Biochemist: The target is a DUF1059 domain-containing protein from Actinomycetes: MKTISCKELGGACSQAFRGSTFEEVASQSQQHGAEMVALADQPHLDAMAEMMTILESGHVEEWMNAKMELFQLLPDDGE

The starting binder is an antibody Fv: VH: QVQLVQSGAEVKKPGSSVKVSCKASGGNFIFFVFHWVRQAPGQGLEWIGRISVYFGTLNYNQKFKGRATITADKSTSTAYMELSSLRSEDTAVYYCARLELFFFSPSTYWGQGTLVTVSS VL: QIQLTQSPSSLSASVGDRVTITCSASSSISSVYWYQQKPGKAPKAWIYYTKFLFSGVPSRFSGSGSGTDYTLTISSLQPEDFATYYCQQDYGNRWTFGGGTKVEIK

Where do they meet?

Structural biologist: On a largely helical site. The third heavy-chain loop lies against Met48, Met51 and Trp63, the second faces Met52 and Glu56, and the light chain reaches Glu61 and Met64. Binder residues carry H: or L:, target residues have no prefix, and numbering is sequential along each chain. All structures and binding effects here are computed and await experimental testing.

Biochemist: Call the best design so far the template. Would a variant with lysine in place of L:Asn93, which hydrogen-bonds to the Glu56 backbone, bind better or worse?

Structural biologist: About the same, by prediction, so the template stays. Lysine keeps that bond and adds packing and a salt bridge with Glu56. The cost of desolvating the charges may cancel the gain.

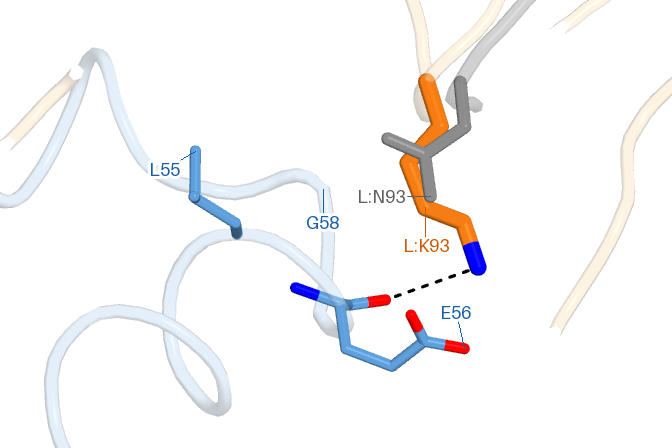
Lysine in place of L:Asn93 near Leu55, Glu56 and Gly58, with the old side chain gray, the new orange and target residues blue. Each close-up shows one of several predicted models, with close polar atoms joined by dashes; some don't hold up in repeat predictions, and the text doesn't count them.

Biochemist: H:Phe104 lies against Leu9, Phe22, Ala26, Ser29, Trp63, Met64 and Lys67. What consequence does glycine in its place have?

Structural biologist: Predicted binding becomes stronger, and this variant becomes the template. Glycine only grazes that patch, so contacts alone don't explain it. Perhaps the ring was crowded, or glycine lets the loop settle more comfortably.

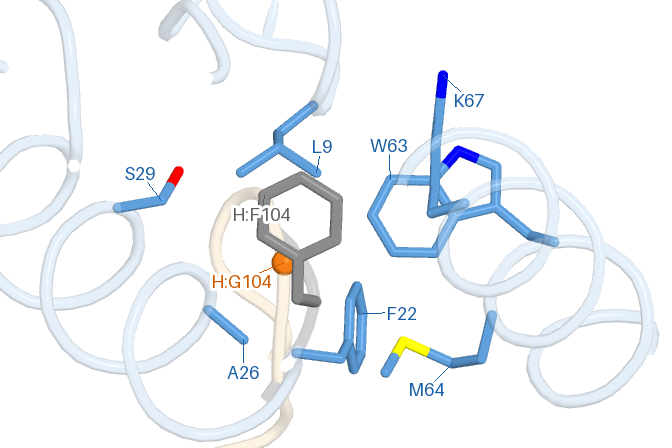
Glycine in place of H:Phe104, with Leu9, Phe22, Trp63 and Met64.

Biochemist: H:Phe55 rests on Met52, Thr53 and Glu56. How would you sort serine in its place: stronger, weaker or unchanged?

Structural biologist: Weaker in the model, so phenylalanine stays. The new serine and H:Ser52 both hydrogen-bond to Glu56, but that apparently cannot replace the ring's broad packing.

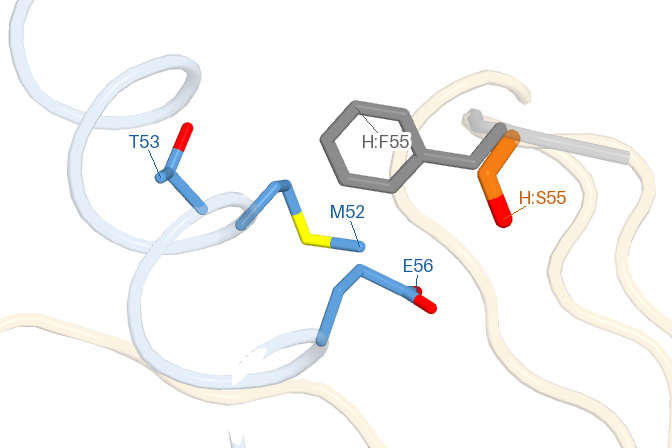
Serine in place of H:Phe55, with Met52, Thr53 and Glu56.

Biochemist: Consider histidine in place of H:Ser105, which touches Ala26. Does it raise, lower or preserve binding?

Structural biologist: It is predicted to preserve it, and is not kept. Histidine also reaches Met64, but H:Phe103 loses a backbone hydrogen bond to Ser29, so gains and losses may balance.

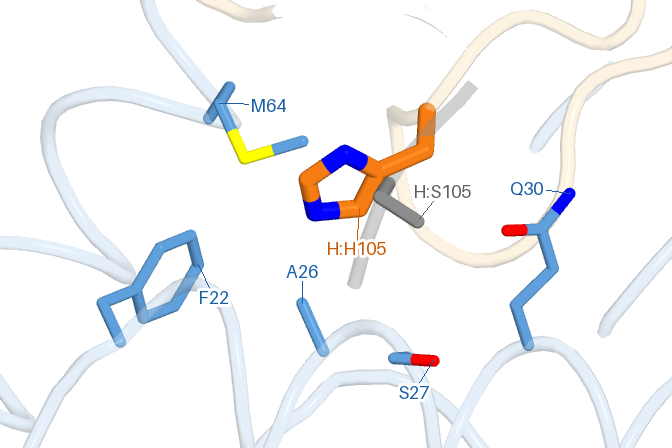
Histidine in place of H:Ser105, with Ala26, Gln30 and Met64.

Biochemist: The framework residue L:Tyr48 just brushes Glu23, Ala26 and Met64. How does tryptophan in its place stack up against the template?

Structural biologist: Ahead of it on computed binding, and the swap is carried forward. Tryptophan sits firmly against those same residues, while L:Tyr49 gains a hydrogen bond to Asn65. The larger ring probably fills a gap that tyrosine leaves open.

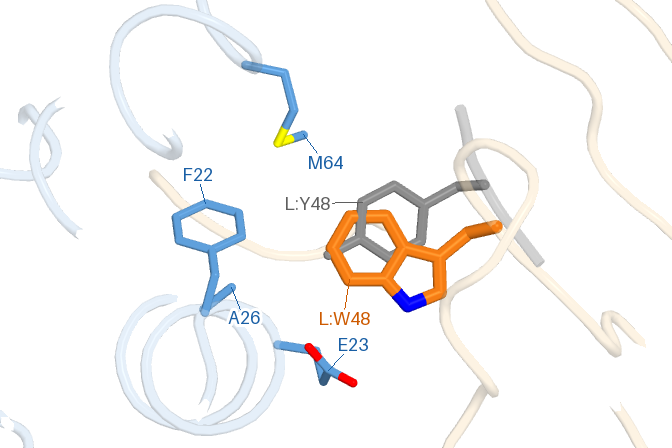
Tryptophan in place of L:Tyr48, with Phe22, Glu23, Ala26 and Met64.

Biochemist: H:Thr57 touches Glu56 and hydrogen-bonds to it. Which better describes the variant with proline in its place, a stronger binder or a weaker one?

Structural biologist: A weaker one, by prediction, so threonine stays. Proline hardly reaches Glu56. It has neither a hydroxyl nor a backbone NH to donate, and the lost bond is the likely cost.

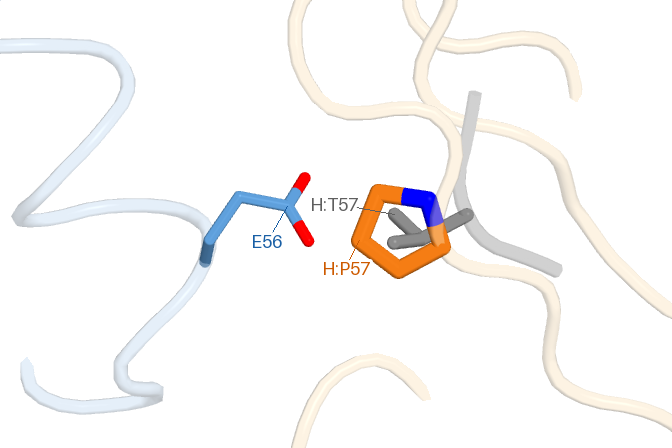
Proline in place of H:Thr57, with Glu56.

Biochemist: H:Leu101 nestles against Met51, Leu55 and Val60. Would methionine in its place bind better or worse?

Structural biologist: Neither; modelled binding is about the same, and leucine remains. Methionine holds those contacts and extends to Trp63. This greasy patch seems to accept either nonaromatic hydrophobic chain.

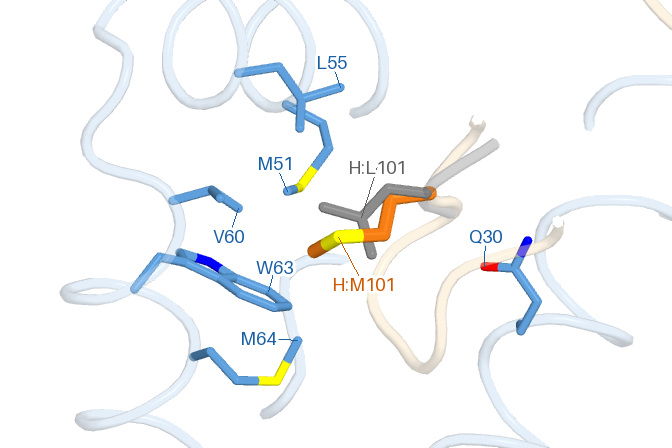
Methionine in place of H:Leu101, with Met51, Leu55, Val60 and Trp63.

Biochemist: What follows from valine in place of H:Tyr54, which covers Ala49 and Met52?

Structural biologist: Predicted binding becomes far weaker, so tyrosine stays. Valine keeps Met52 but loses Ala49, and H:Phe102 loses its hold on Val37 and its backbone bond to Gln30. A short, branched side chain probably cannot span this helical turn as the ring does.

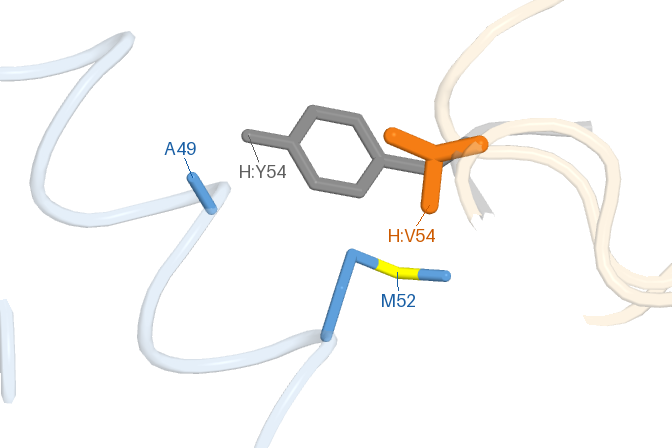
Valine in place of H:Tyr54, with Ala49 and Met52.

Biochemist: H:Ser52 makes only glancing contact with Met52 and Glu56. Where does asparagine in its place fall: stronger, weaker or unchanged?

Structural biologist: Stronger, by prediction, and it joins the template. Asparagine hydrogen-bonds to the Met52 backbone and to Glu56. Its longer amide side chain seems to bridge partners that serine cannot reach together.

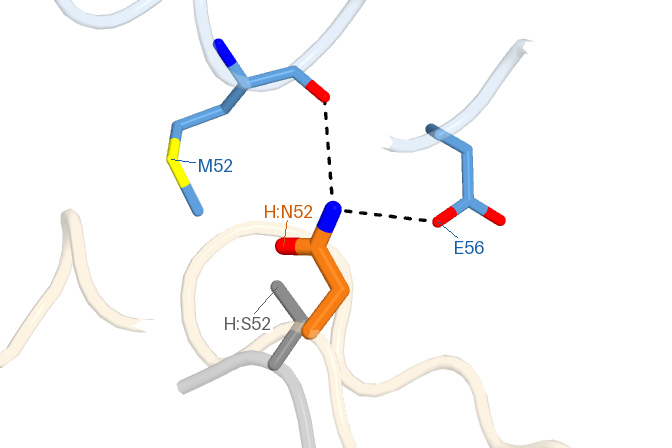
Asparagine in place of H:Ser52, with Met52 and Glu56.

Biochemist: H:Phe103 sits among Leu9, Gly10, Gly11, Gly33, His44, Ala47, Met48 and Met51, its backbone hydrogen-bonded to Ser29. Does asparagine in its place raise, lower or preserve binding?

Structural biologist: It lowers computed binding and is dropped. Asparagine hydrogen-bonds to Ser29 and the Gly11 backbone, but the ring's packing disappears. Polar bonds look like poor compensation for leaving a largely nonpolar pocket underfilled.

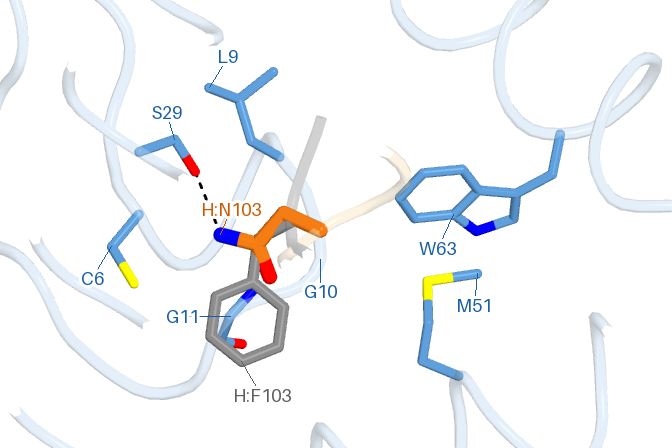
Asparagine in place of H:Phe103, with Gly10, Gly11, Ser29 and Met51.

Biochemist: L:Asp90 scarcely meets Glu61. How does isoleucine in its place compare with the template?

Structural biologist: It falls behind on predicted binding, so aspartate stays. Isoleucine is just as peripheral, and direct contacts offer no explanation. The effect may be indirect, since contacts shift elsewhere and H:Asn52 loses its bond to Met52.

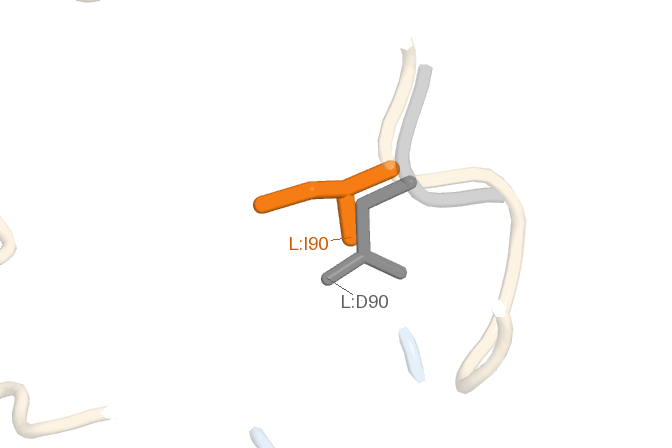
Isoleucine in place of L:Asp90, with no target residue close enough to draw.

Biochemist: Does tyrosine in place of H:Phe55, the ring on Met52, Thr53 and Glu56, make a stronger binder or a weaker one?

Structural biologist: Neither; it is expected to bind equivalently, and the template stands. Tyrosine keeps the packing and adds a hydrogen bond to Thr53. Taken with the serine variant, this suggests that the ring matters more than a hydroxyl.

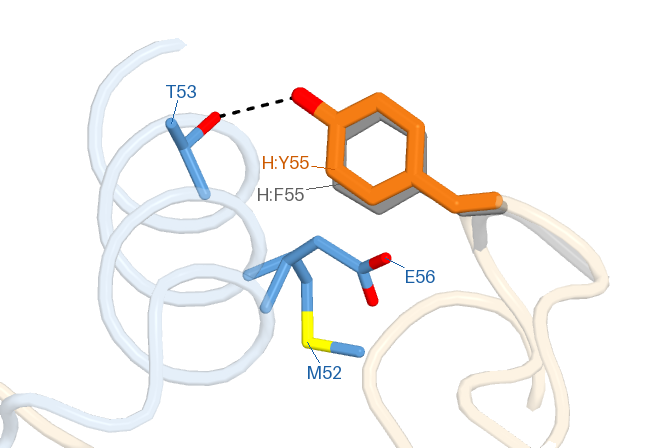
Tyrosine in place of H:Phe55, with Met52, Thr53 and Glu56.

Biochemist: L:Phe52 leans on Phe22, Glu23 and Met68. Would valine in its place bind better or worse?

Structural biologist: About the same in the model, so the swap is not adopted. Valine keeps only Glu23. This ring may contribute little, or new contacts from the third heavy-chain loop to Cys6, Leu9 and Ile54 may compensate.

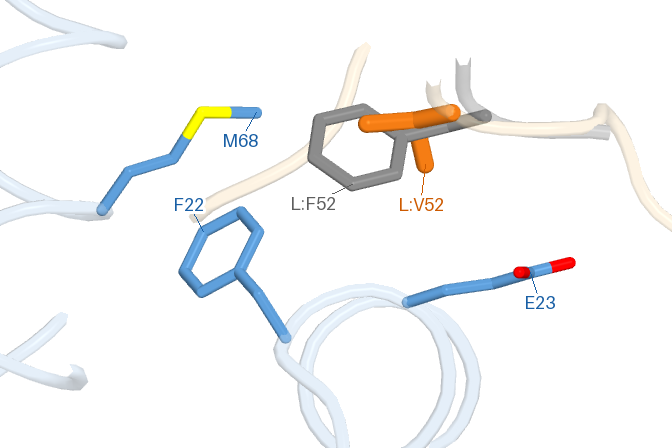
Valine in place of L:Phe52, with Phe22, Glu23 and Met68.

Biochemist: What is the consequence of leucine in place of H:Phe103, in the pocket between Gly10 and Met48?

Structural biologist: Modelled binding becomes weaker, so phenylalanine remains. Leucine retains the backbone bond to Ser29 and much of the packing, but misses Leu9, Gly33 and His44. Since asparagine also falls short, the pocket seems to need size as well as hydrophobicity.

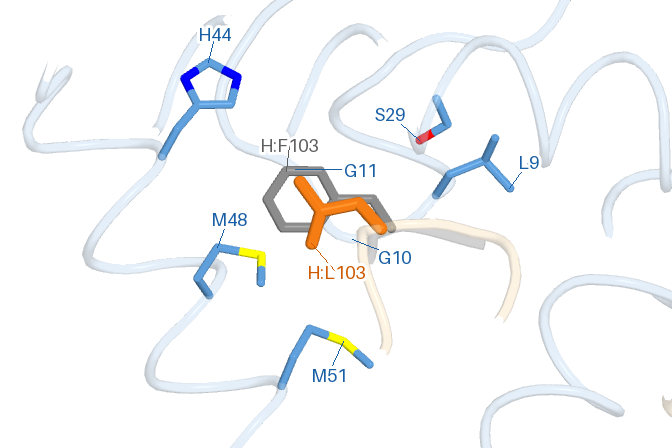
Leucine in place of H:Phe103, with Leu9, Gly10, His44, Met48 and Met51.

Biochemist: In the current template, H:Leu101 contacts Met51, Leu55, Val60 and Trp63. Sort tyrosine in its place: stronger, weaker or unchanged?

Structural biologist: Weaker, by prediction, and it is set aside. Tyrosine keeps all but Trp63, while H:Asn52 loses its bond to Met52. A rigid, polar-tipped ring probably fits less easily here than leucine or methionine.

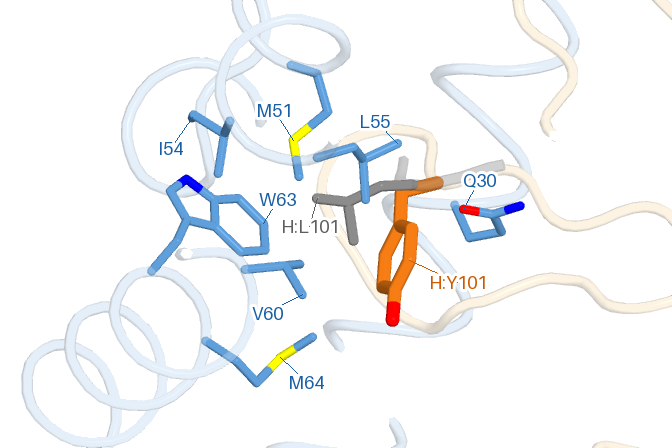
Tyrosine in place of H:Leu101, with Met51, Leu55, Val60 and Trp63.

Biochemist: Consider asparagine in place of L:Gly92, which skims Gly58. Is binding raised, lowered or preserved?

Structural biologist: Preserved, as computed, and the template is unchanged. Asparagine makes no lasting target contact, which may be why. H:Asn52 loses its Met52 bond here too, so that loss alone is unlikely to explain the weaker variants.

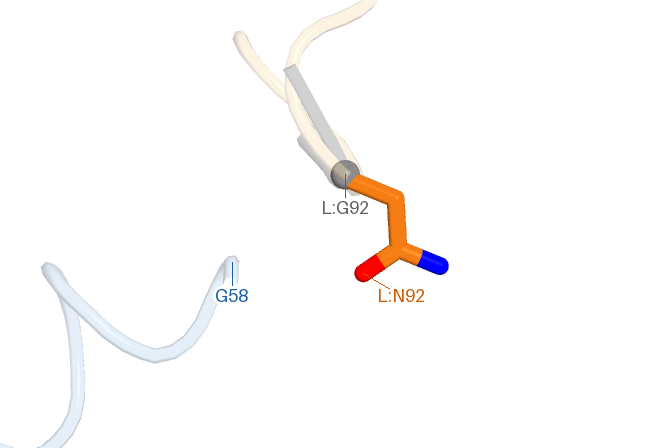
Asparagine in place of L:Gly92, with Gly58.

Biochemist: Which design comes out best overall?

Structural biologist: The one with glycine in place of H:Phe104, tryptophan in place of L:Tyr48 and asparagine in place of H:Ser52. It is predicted to bind far better than the start, with a confidently modelled interface: VH: QVQLVQSGAEVKKPGSSVKVSCKASGGNFIFFVFHWVRQAPGQGLEWIGRINVYFGTLNYNQKFKGRATITADKSTSTAYMELSSLRSEDTAVYYCARLELFFGSPSTYWGQGTLVTVSS VL: QIQLTQSPSSLSASVGDRVTITCSASSSISSVYWYQQKPGKAPKAWIWYTKFLFSGVPSRFSGSGSGTDYTLTISSLQPEDFATYYCQQDYGNRWTFGGGTKVEIK

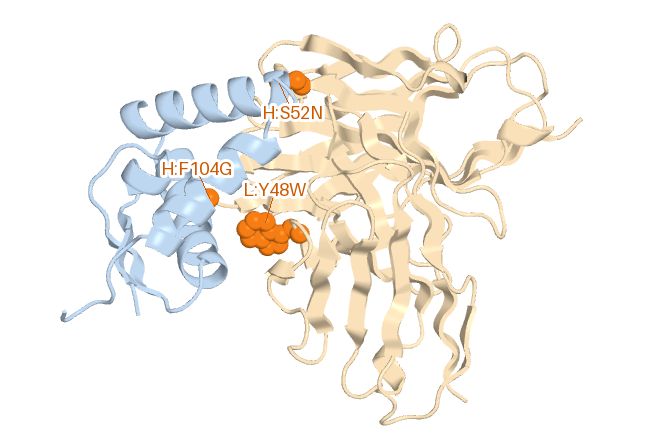
The whole final complex, with the target pale blue, the binder pale orange and side chains that differ from the start as orange spheres.

Biochemist: So what does this target want from a binder?

Structural biologist: The predictions favor aromatic rings at H:103, in the pocket by Gly10 and Met48, and at H:54 and H:55, along the helix bearing Met52. They favor leucine or methionine at H:101 and tryptophan at L:48, against Ala26 and Met64. Around Glu56, where H:Arg50 forms a salt bridge, they favor hydrogen-bond donors: asparagine at H:52 and threonine at H:57. At H:104 they prefer glycine to phenylalanine, despite the ring's wider contact.

They argue against shrinking the rings at H:54, H:55 or H:103, and against proline at H:57, tyrosine at H:101 or isoleucine at L:90. An extra salt bridge or hydrogen bond does not by itself ensure better predicted binding.